Reading a nanobody interface with an arsenate reductase-like protein

The target is an arsenate reductase-like protein from Spirochaeta thermophila: MVCIWRCEVNIIVYGTRKCRNTQKAIRFFKERRIPVQFFDLTERPFSPGEARKIAQALGNDVIDTESRLYRERLAFMEVSLEELLLEHPGALRTPVVREGTRITAGYVPEVWSSWFS

The starting binder is a 125-residue nanobody: QVQLVESGGGLVQAGGSLRLSCAASGRTFSLKLMGWFRQAPGKEREFVAAIDLSRGTTYYADSVKGRFTISRDNAKNTVYLQMNSLKPEDTAVYYCAAATSISVGVLRLRAMDYWGQGTQVTVSS

Here is the predicted structure of the unmutated complex.
Amino acid sequence: MVCIWRCEVNIIVYGTRKCRNTQKAIRFFKERRIPVQFFDLTERPFSPGEARKIAQALGNDVIDTESRLYRERLAFMEVSLEELLLEHPGALRTPVVREGTRITAGYVPEVWSSWFS
Amino acid sequence: QVQLVESGGGLVQAGGSLRLSCAASGRTFSLKLMGWFRQAPGKEREFVAAIDLSRGTTYYADSVKGRFTISRDNAKNTVYLQMNSLKPEDTAVYYCAAATSISVGVLRLRAMDYWGQGTQVTVSS
């Protein structure tokens, strides 16, 4: 494989500090000495561009349908998936993990391992 | 293709109970949610209750909470609506509905992919 313009690996973990699966994801990458950037959704929201890319990649899989916010409110609302990402991070299946165009939701270390083998 | 067939409707006195059934057939493996809507004369069809077929999570309209219970049998192809403490305001045609994905707003009419023919429930005073 020839990598001319983009030889950099960049892992972004979107989540919250209190989310156990987010903590586990950060630990997964650090233990393997893979650089990781943590994006704390309690400190700032996604940009519209990020929300659109995540929505396109994951579709409804990004929704935590067991969350109280989804069960009690979002299941009844006419809200786009992009709006859910921008305005309602409490209903997301965190962590959202991104490496370039590859995006996952939830704790899926088997998938992440395959990115770097 | 999925077909939904309701049964169990009828006439009951206020305060009474009925149990509706909805049997699904066809490509039922594609279904993620099943539920009930109702339409009273002169009104728009409204959400009543639903169940997530994989996780078992249940949802209820405020007007039926505590009185109606949605459940499914072990075969996963039939859902039930147990309606207790019925009121004349519950009089409507009850429709079974199903969705193939669980989205934001999954409990809105537009999110349903399949509908049954409806069964009449009439609650007399």

Residues are numbered sequentially along each chain, not by an antibody scheme. The site lies within target residues 60 to 84, where helices supply Tyr70, Arg71, Leu74, Ala75 and Phe76, and loops supply Ile63, Thr65, Glu66, Met77, Glu78 and Val79. The nanobody meets it with CDR2, CDR3 and framework Phe47. All structures and binding outcomes here are computational predictions, and none has been measured. Every swap is in the binder, and each mutant is built on and compared with the reference, the best design so far.

1. Ser101 to Arg changes a CDR3 residue that only grazes target Asn60. Predicted binding is essentially unchanged, so the starting design remains the reference. Arginine makes the same faint contact, while binder Ile102 gains a backbone hydrogen bond to Asn60 and packing against target Tyr70, Ala75 and Leu84 thins. These shifts may cancel.

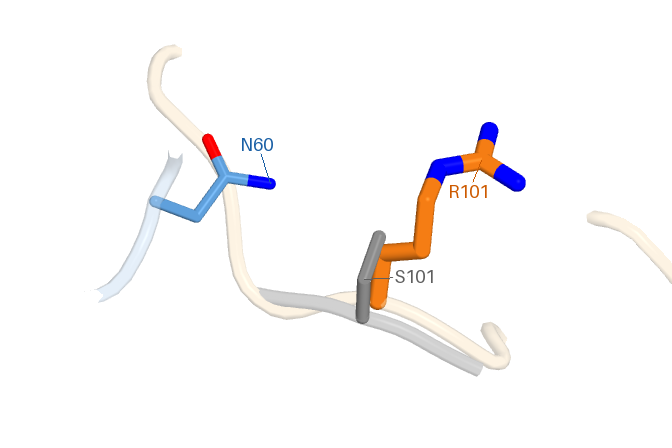
Ser101 to Arg beside target Asn60, with the old side chain gray, the new one orange and target residues blue. These views use one predicted model apiece and draw its polar contacts as dashes; some don't hold up in repeat predictions, and the text doesn't count them.

2. Arg55 to Lys and Tyr59 to Pro in CDR2 accompany Leu107 to Phe in CDR3. On the target, Arg55 forms a salt bridge with Glu66, Tyr59 lies against Arg71 and Ala75, and Leu107 rests on Ala75 and Phe76, with a backbone hydrogen bond to Ala75. The mutant scores far below the reference and is dropped. No reliable complex emerges; proline could distort the backbone, but any of the three might be responsible.

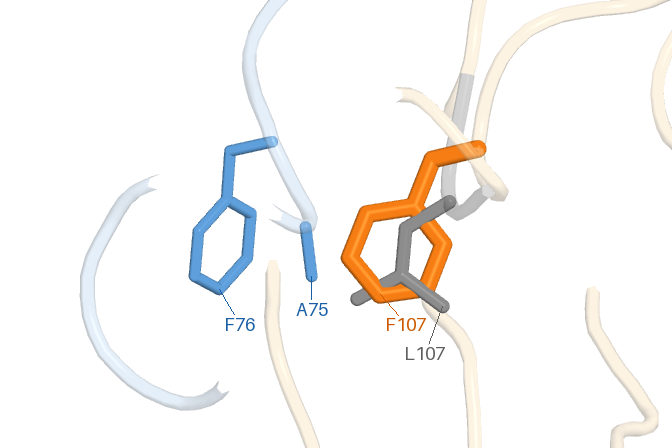
Leu107 to Phe near target Ala75 and Phe76.

3. Arg55 to Asp reverses the charge that pairs with target Glu66. This is predicted to weaken binding sharply, and the reference stands. The binder's placement becomes uncertain, probably because an attraction gives way to repulsion between two carboxylates.

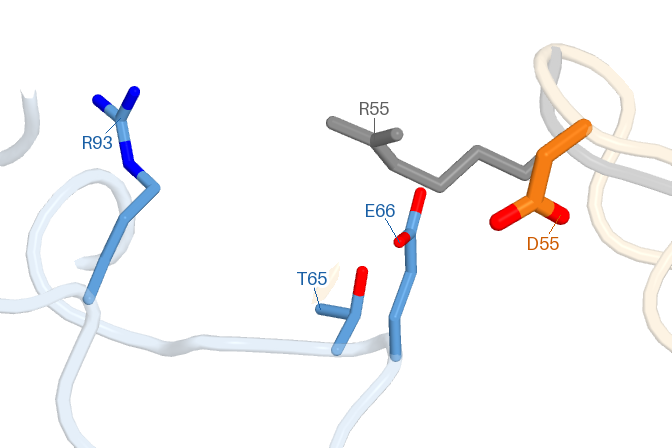
Arg55 to Asp with target Thr65, Glu66 and Arg93.

4. Ser103 to Tyr enlarges a CDR3 residue that has a backbone hydrogen bond to target Tyr70. The swap is computed to be highly unfavorable and is discarded. There is no dependable model to inspect, but an aromatic ring may be too bulky where the loop runs so close to the target.

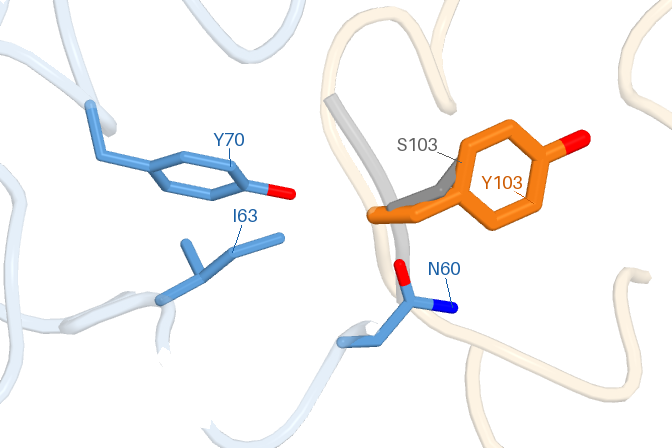
Ser103 to Tyr among target Asn60, Ile63 and Tyr70.

5. Val104 to Gly, Leu107 to Phe and Arg110 to Tyr all fall in CDR3. The old side chains contact, respectively, a target patch of Ile63, Leu74, Val79 and Leu84; target Ala75 and Phe76; and target Glu78, through a salt bridge. Predicted binding is greatly diminished, so none is kept. The complex is unresolved. Glycine would leave the hydrophobic patch uncovered, though its share of the loss is unknown.

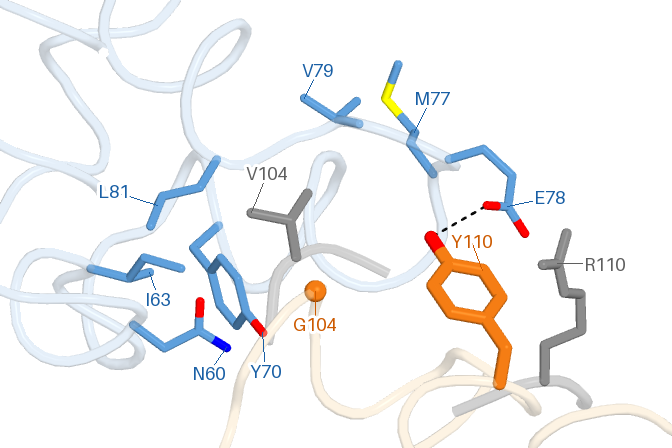
Val104 to Gly and Arg110 to Tyr, with target residues including Ile63, Glu78 and Val79.

6. Leu107 to Trp alters only the residue resting on target Ala75 and Phe76. It scores far below the reference and is set aside. With no credible docking predicted, the likely explanation is that the broad, rigid indole cannot fit where leucine does.

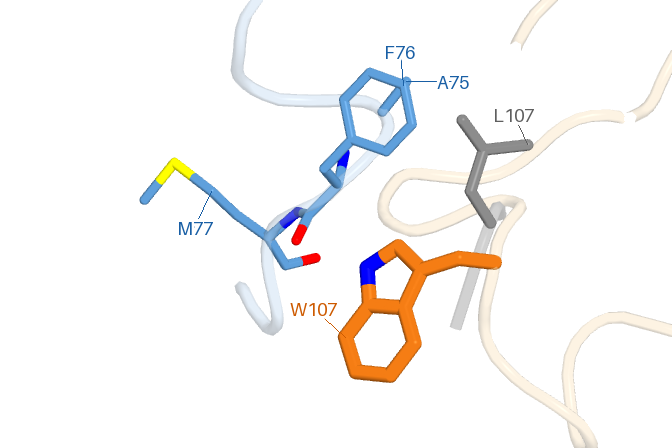
Leu107 to Trp near target Ala75, Phe76 and Met77.

7. Gly105 to His comes with Arg108 to Lys. Gly105 makes backbone-to-backbone hydrogen bonds with target Leu74 and Met77, while Arg108 lies on target Phe76 and salt-bridges Glu78. The pair is predicted to weaken binding severely and is rejected. No clear binding mode remains. Histidine may crowd the close backbone approach, or lysine may be a poor substitute for arginine's flat guanidinium group.

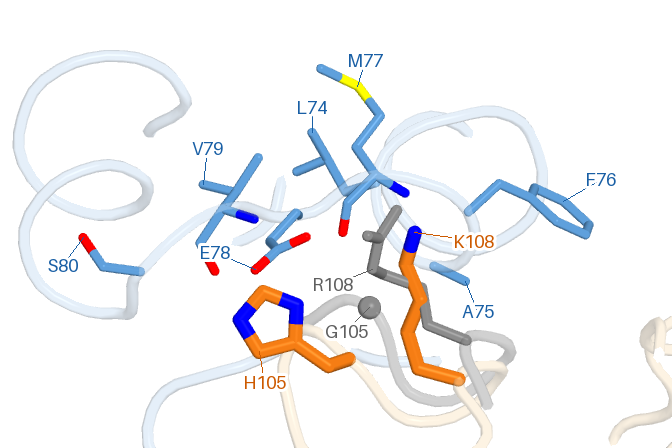
Gly105 to His and Arg108 to Lys along target Leu74 through Ser80.

8. Tyr59 to Lys replaces the ring against target Arg71 and Ala75, and Ser101 to Ala changes the residue brushing target Asn60. The combination is computed to be very unfavorable, leaving the reference in place. The model cannot place this binder reliably. Since position 101 accepts arginine, suspicion falls on Lys59, which removes a ring and puts positive charge near Arg71.

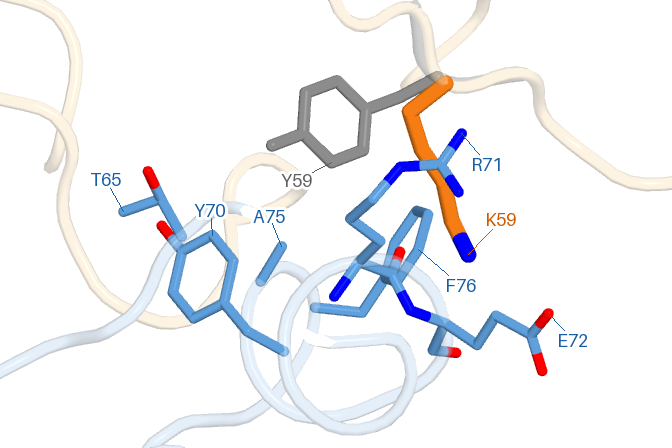
Tyr59 to Lys, overlaid on the earlier design's pose, with target residues including Tyr70, Arg71 and Ala75.

9. Ser101 to Tyr and Ser103 to Gln enlarge the serines next to target Asn60 and Tyr70, respectively. The mutant scores below the reference and is not kept. Gln103 preserves the backbone hydrogen bond to Tyr70, and Tyr101 finds no lasting partner. The added bulk may burden the loop, but the contacts give no clear cause.

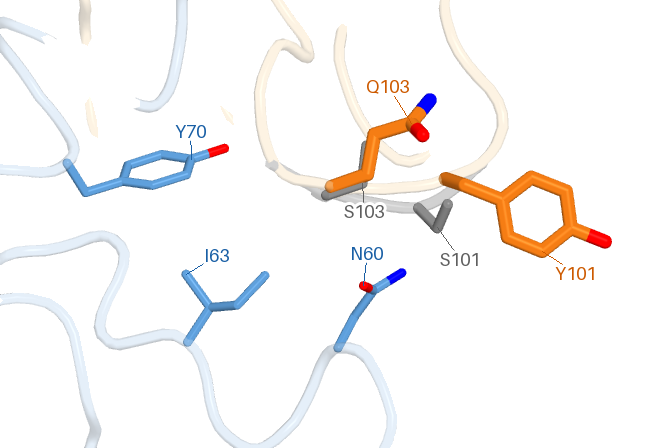
Ser103 to Gln and Ser101 to Tyr near target Asn60, Ile63 and Tyr70.

10. Thr58 to Ser changes a CDR2 residue without a stable contact, Tyr59 to Phe removes a hydroxyl near target Arg71 and Ala75, and Leu107 to Tyr puts a ring by target Ala75 and Phe76. Together they are predicted to diminish binding greatly and are dropped. The complex is again ill defined. An aromatic at 107 is a plausible cause, given the tryptophan result, though it is not isolated here.

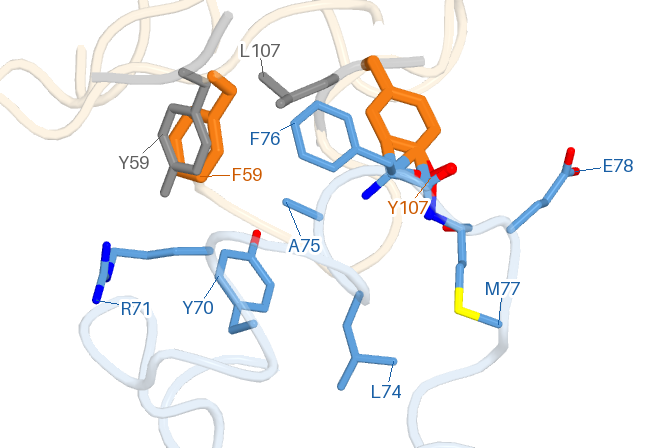
Tyr59 to Phe and Leu107 to Tyr, with target residues including Arg71, Ala75 and Phe76.

11. Val106 to Ala trims a CDR3 residue whose backbone hydrogen-bonds to that of target Ala75. The swap is predicted to strengthen binding, and this mutant becomes the reference. The bond survives, as it needs no side chain. In CDR2, Thr58 gains a backbone hydrogen bond to target Arg71, while binder residues 55, 57 and 59 each lose some packing. The smaller side chain may let the loops settle differently.

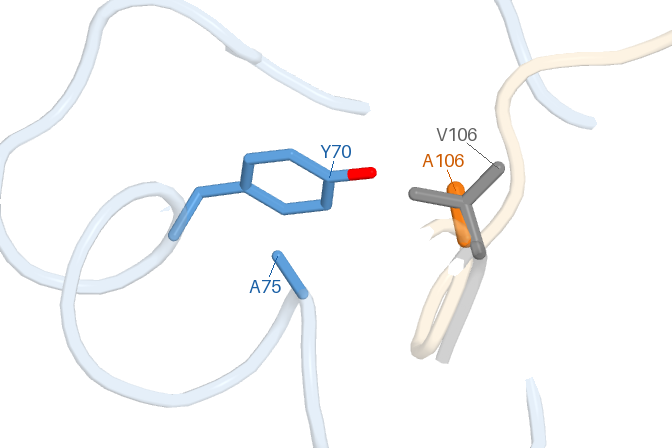
Val106 to Ala beside target Tyr70 and Ala75.

12. Ile102 to Asn is paired with Ser103 to Gly. In the new reference, Ile102 lightly touches target Asn60, Ile63, Thr65 and Tyr70, and Ser103 keeps its backbone bond to Tyr70. The mutant scores below the reference and is discarded. Yet both new residues make backbone hydrogen bonds to Tyr70, and binder Arg55 gains a hydrogen bond to Thr65. Lost hydrophobic surface or a floppier loop may outweigh these additions.

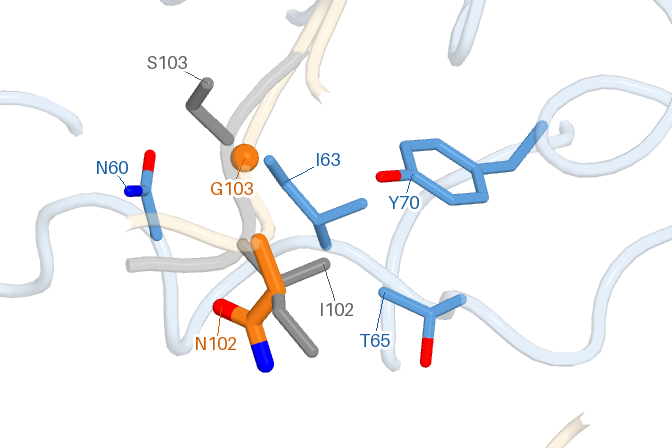
Ser103 to Gly and Ile102 to Asn with target Asn60, Ile63, Thr65 and Tyr70.

13. Ser54 to Arg changes a CDR2 residue with no persistent contact. Alongside it, Ala106 to Val and Leu107 to Gly alter the two residues bonded to target Ala75, the second also covering Phe76. The set is computed to be strongly unfavorable and is rejected. No trustworthy complex forms in the model. Valine undoes the earlier gain, and stripping the leucine side chain probably adds to the loss.

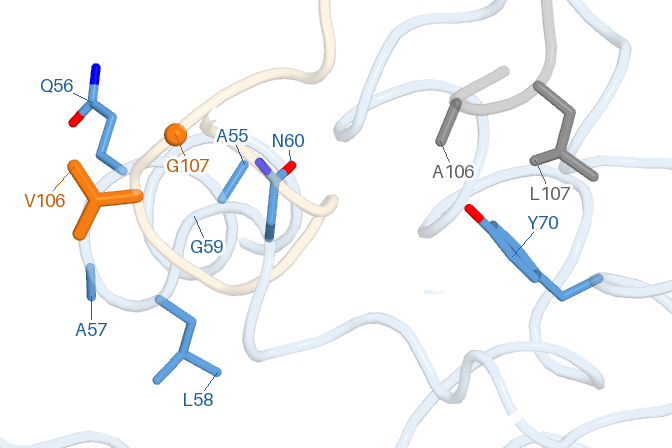
Leu107 to Gly and Ala106 to Val, overlaid on the earlier design's pose, with target Ala55 through Asn60 and Tyr70.

14. Thr57 to Ile replaces a CDR2 residue that now touches and hydrogen-bonds to target Glu66. It scores about level with the reference, which is retained. Isoleucine keeps the packing without the hydrogen bond, and binder Arg108 loses its salt bridge to target Glu78. The threonine hydroxyl appears dispensable.

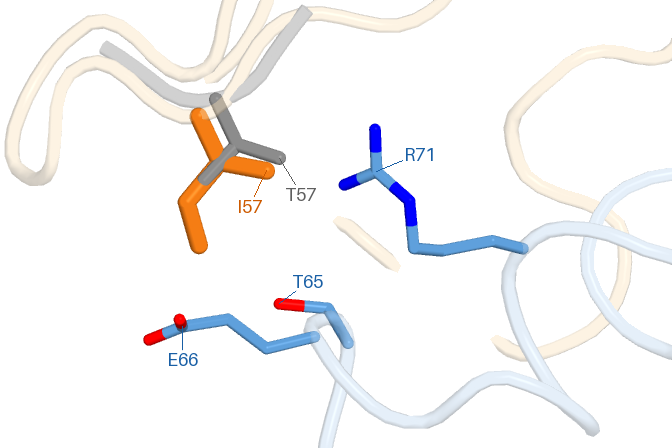
Thr57 to Ile near target Thr65, Glu66 and Arg71.

15. Asp52 to Ile changes a CDR2 residue skimming target Thr65, and Arg110 to Ser shortens one that no longer holds a steady contact. The pair is predicted to boost binding and joins Ala106 in the reference. Ile52 still only skims Thr65, and Ser110 stays free. Binder Val104 gains a backbone hydrogen bond to target Tyr70, binder Arg55 loses an awkward proximity to target Arg93, and binder Gly105 gives up both backbone bonds. Removing an acid near the target's Thr65 and Glu66 could help, but neither swap is tested alone.

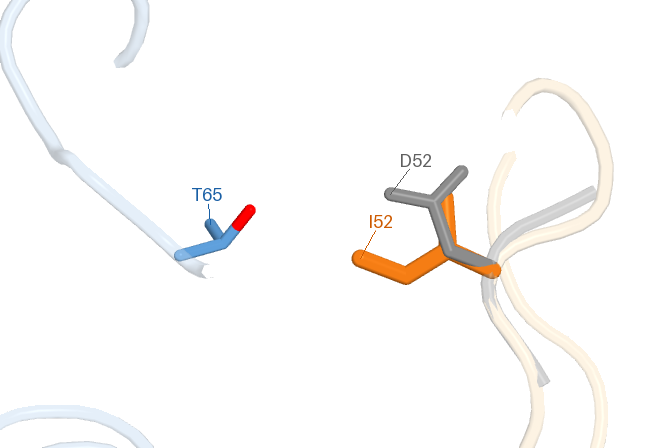
Asp52 to Ile beside target Thr65.

16. Leu107 to Asp puts a charge where leucine covers target Ala75 and Phe76. Binding is predicted to weaken drastically, and the swap is dropped. The docking is uncertain, but a carboxylate would likely shed water against a nonpolar surface with little in return.

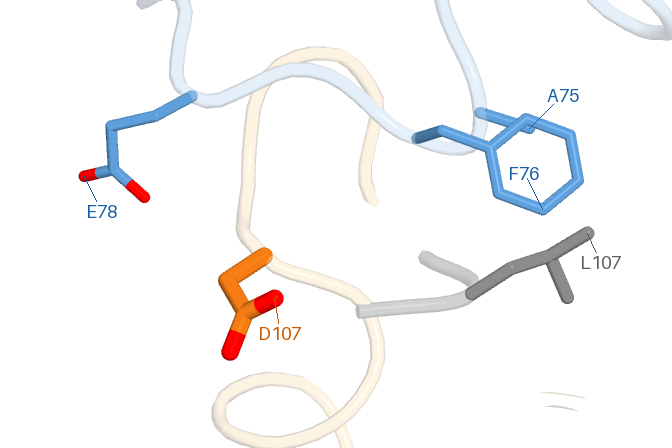
Leu107 to Asp, overlaid on the earlier design's pose, with target Ala75, Phe76 and Glu78.

17. Leu107 to Phe, now on its own, changes the same contact with target Ala75 and Phe76. It scores far below the reference and is not kept. No convincing complex results. Since phenylalanine is also hydrophobic, this spot seems to require leucine's size and shape as well.

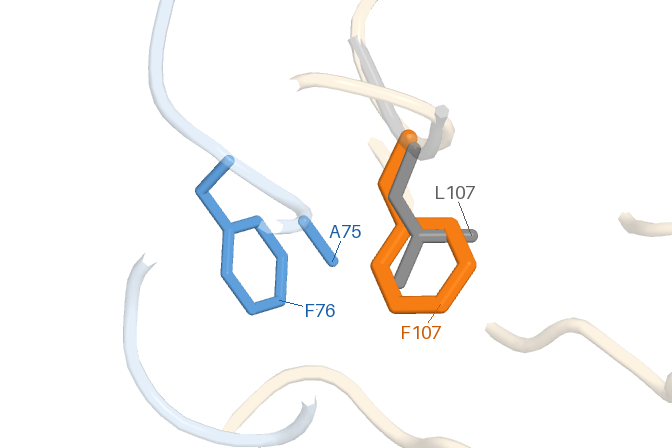
Leu107 to Phe against target Ala75 and Phe76.

18. Thr57 to Ile returns, with Ser103 to Thr and Asp113 to Asn. Thr57 hydrogen-bonds to target Glu66, Ser103 has its backbone bond to target Tyr70, and Asp113 in CDR3 has no regular partner. The trio is computed to be favorable and becomes the reference. Ile57 rests on Glu66, Thr103 keeps the Tyr70 bond, Asn113 stays free, and binder Val104 gains packing on target Ile63. Branched threonine may steady the loop, though the credit cannot be divided.

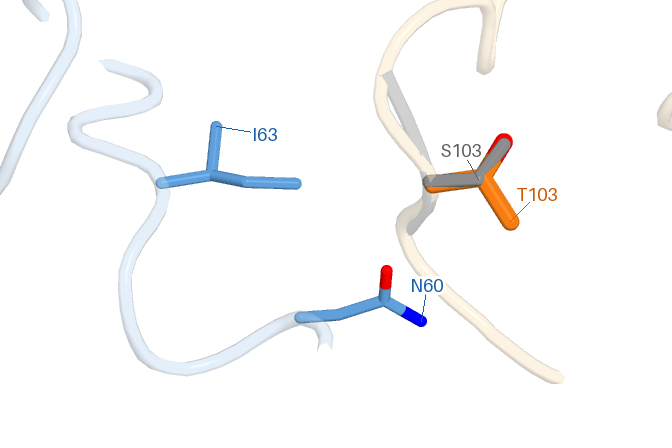
Ser103 to Thr near target Asn60 and Ile63.

This last mutant is the best overall, scoring far above the start with a confidently predicted interface. It carries Ile52, Ile57, Thr103, Ala106, Ser110 and Asn113: QVQLVESGGGLVQAGGSLRLSCAASGRTFSLKLMGWFRQAPGKEREFVAAIILSRGITYYADSVKGRFTISRDNAKNTVYLQMNSLKPEDTAVYYCAAATSITVGALRLSAMNYWGQGTQVTVSS

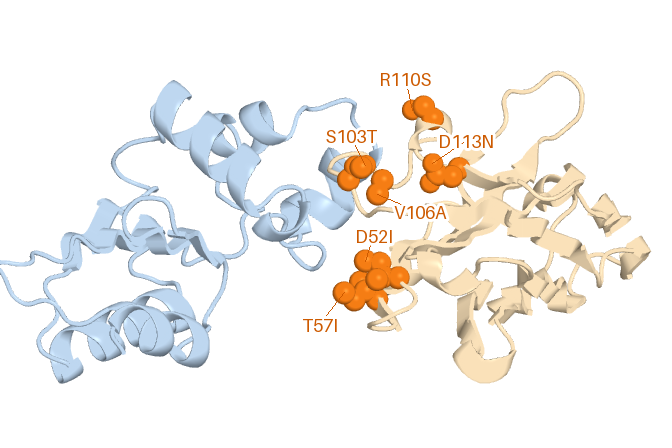
The final complex, with the target pale blue, the binder pale orange and side chains that differ from the start as orange spheres.

The predictions favor a CDR3 that lies close to the target, with backbone hydrogen bonds from binder positions 103 and 104 to target Tyr70, and from 106 and 107 to target Ala75. Serine or threonine suits 103, and alanine suits 106. Leu107 on target Ala75 and Phe76 is the best-supported requirement. Binder Val104 covers target Ile63, Val79, Leu81 and Leu84, binder Phe47 meets Phe76, and binder Tyr59 lies against Tyr70 and Arg71. Binder Arg55 and Arg108 pair with target Glu66 and Glu78, while isoleucines at 52 and 57 rest on target Thr65 and Glu66. Val104, Gly105, Tyr59 and Arg108 look worth keeping, although they are only changed alongside other swaps. The predictions most clearly disfavor an acid at 55, tyrosine at 103, and an aromatic or acidic side chain at 107.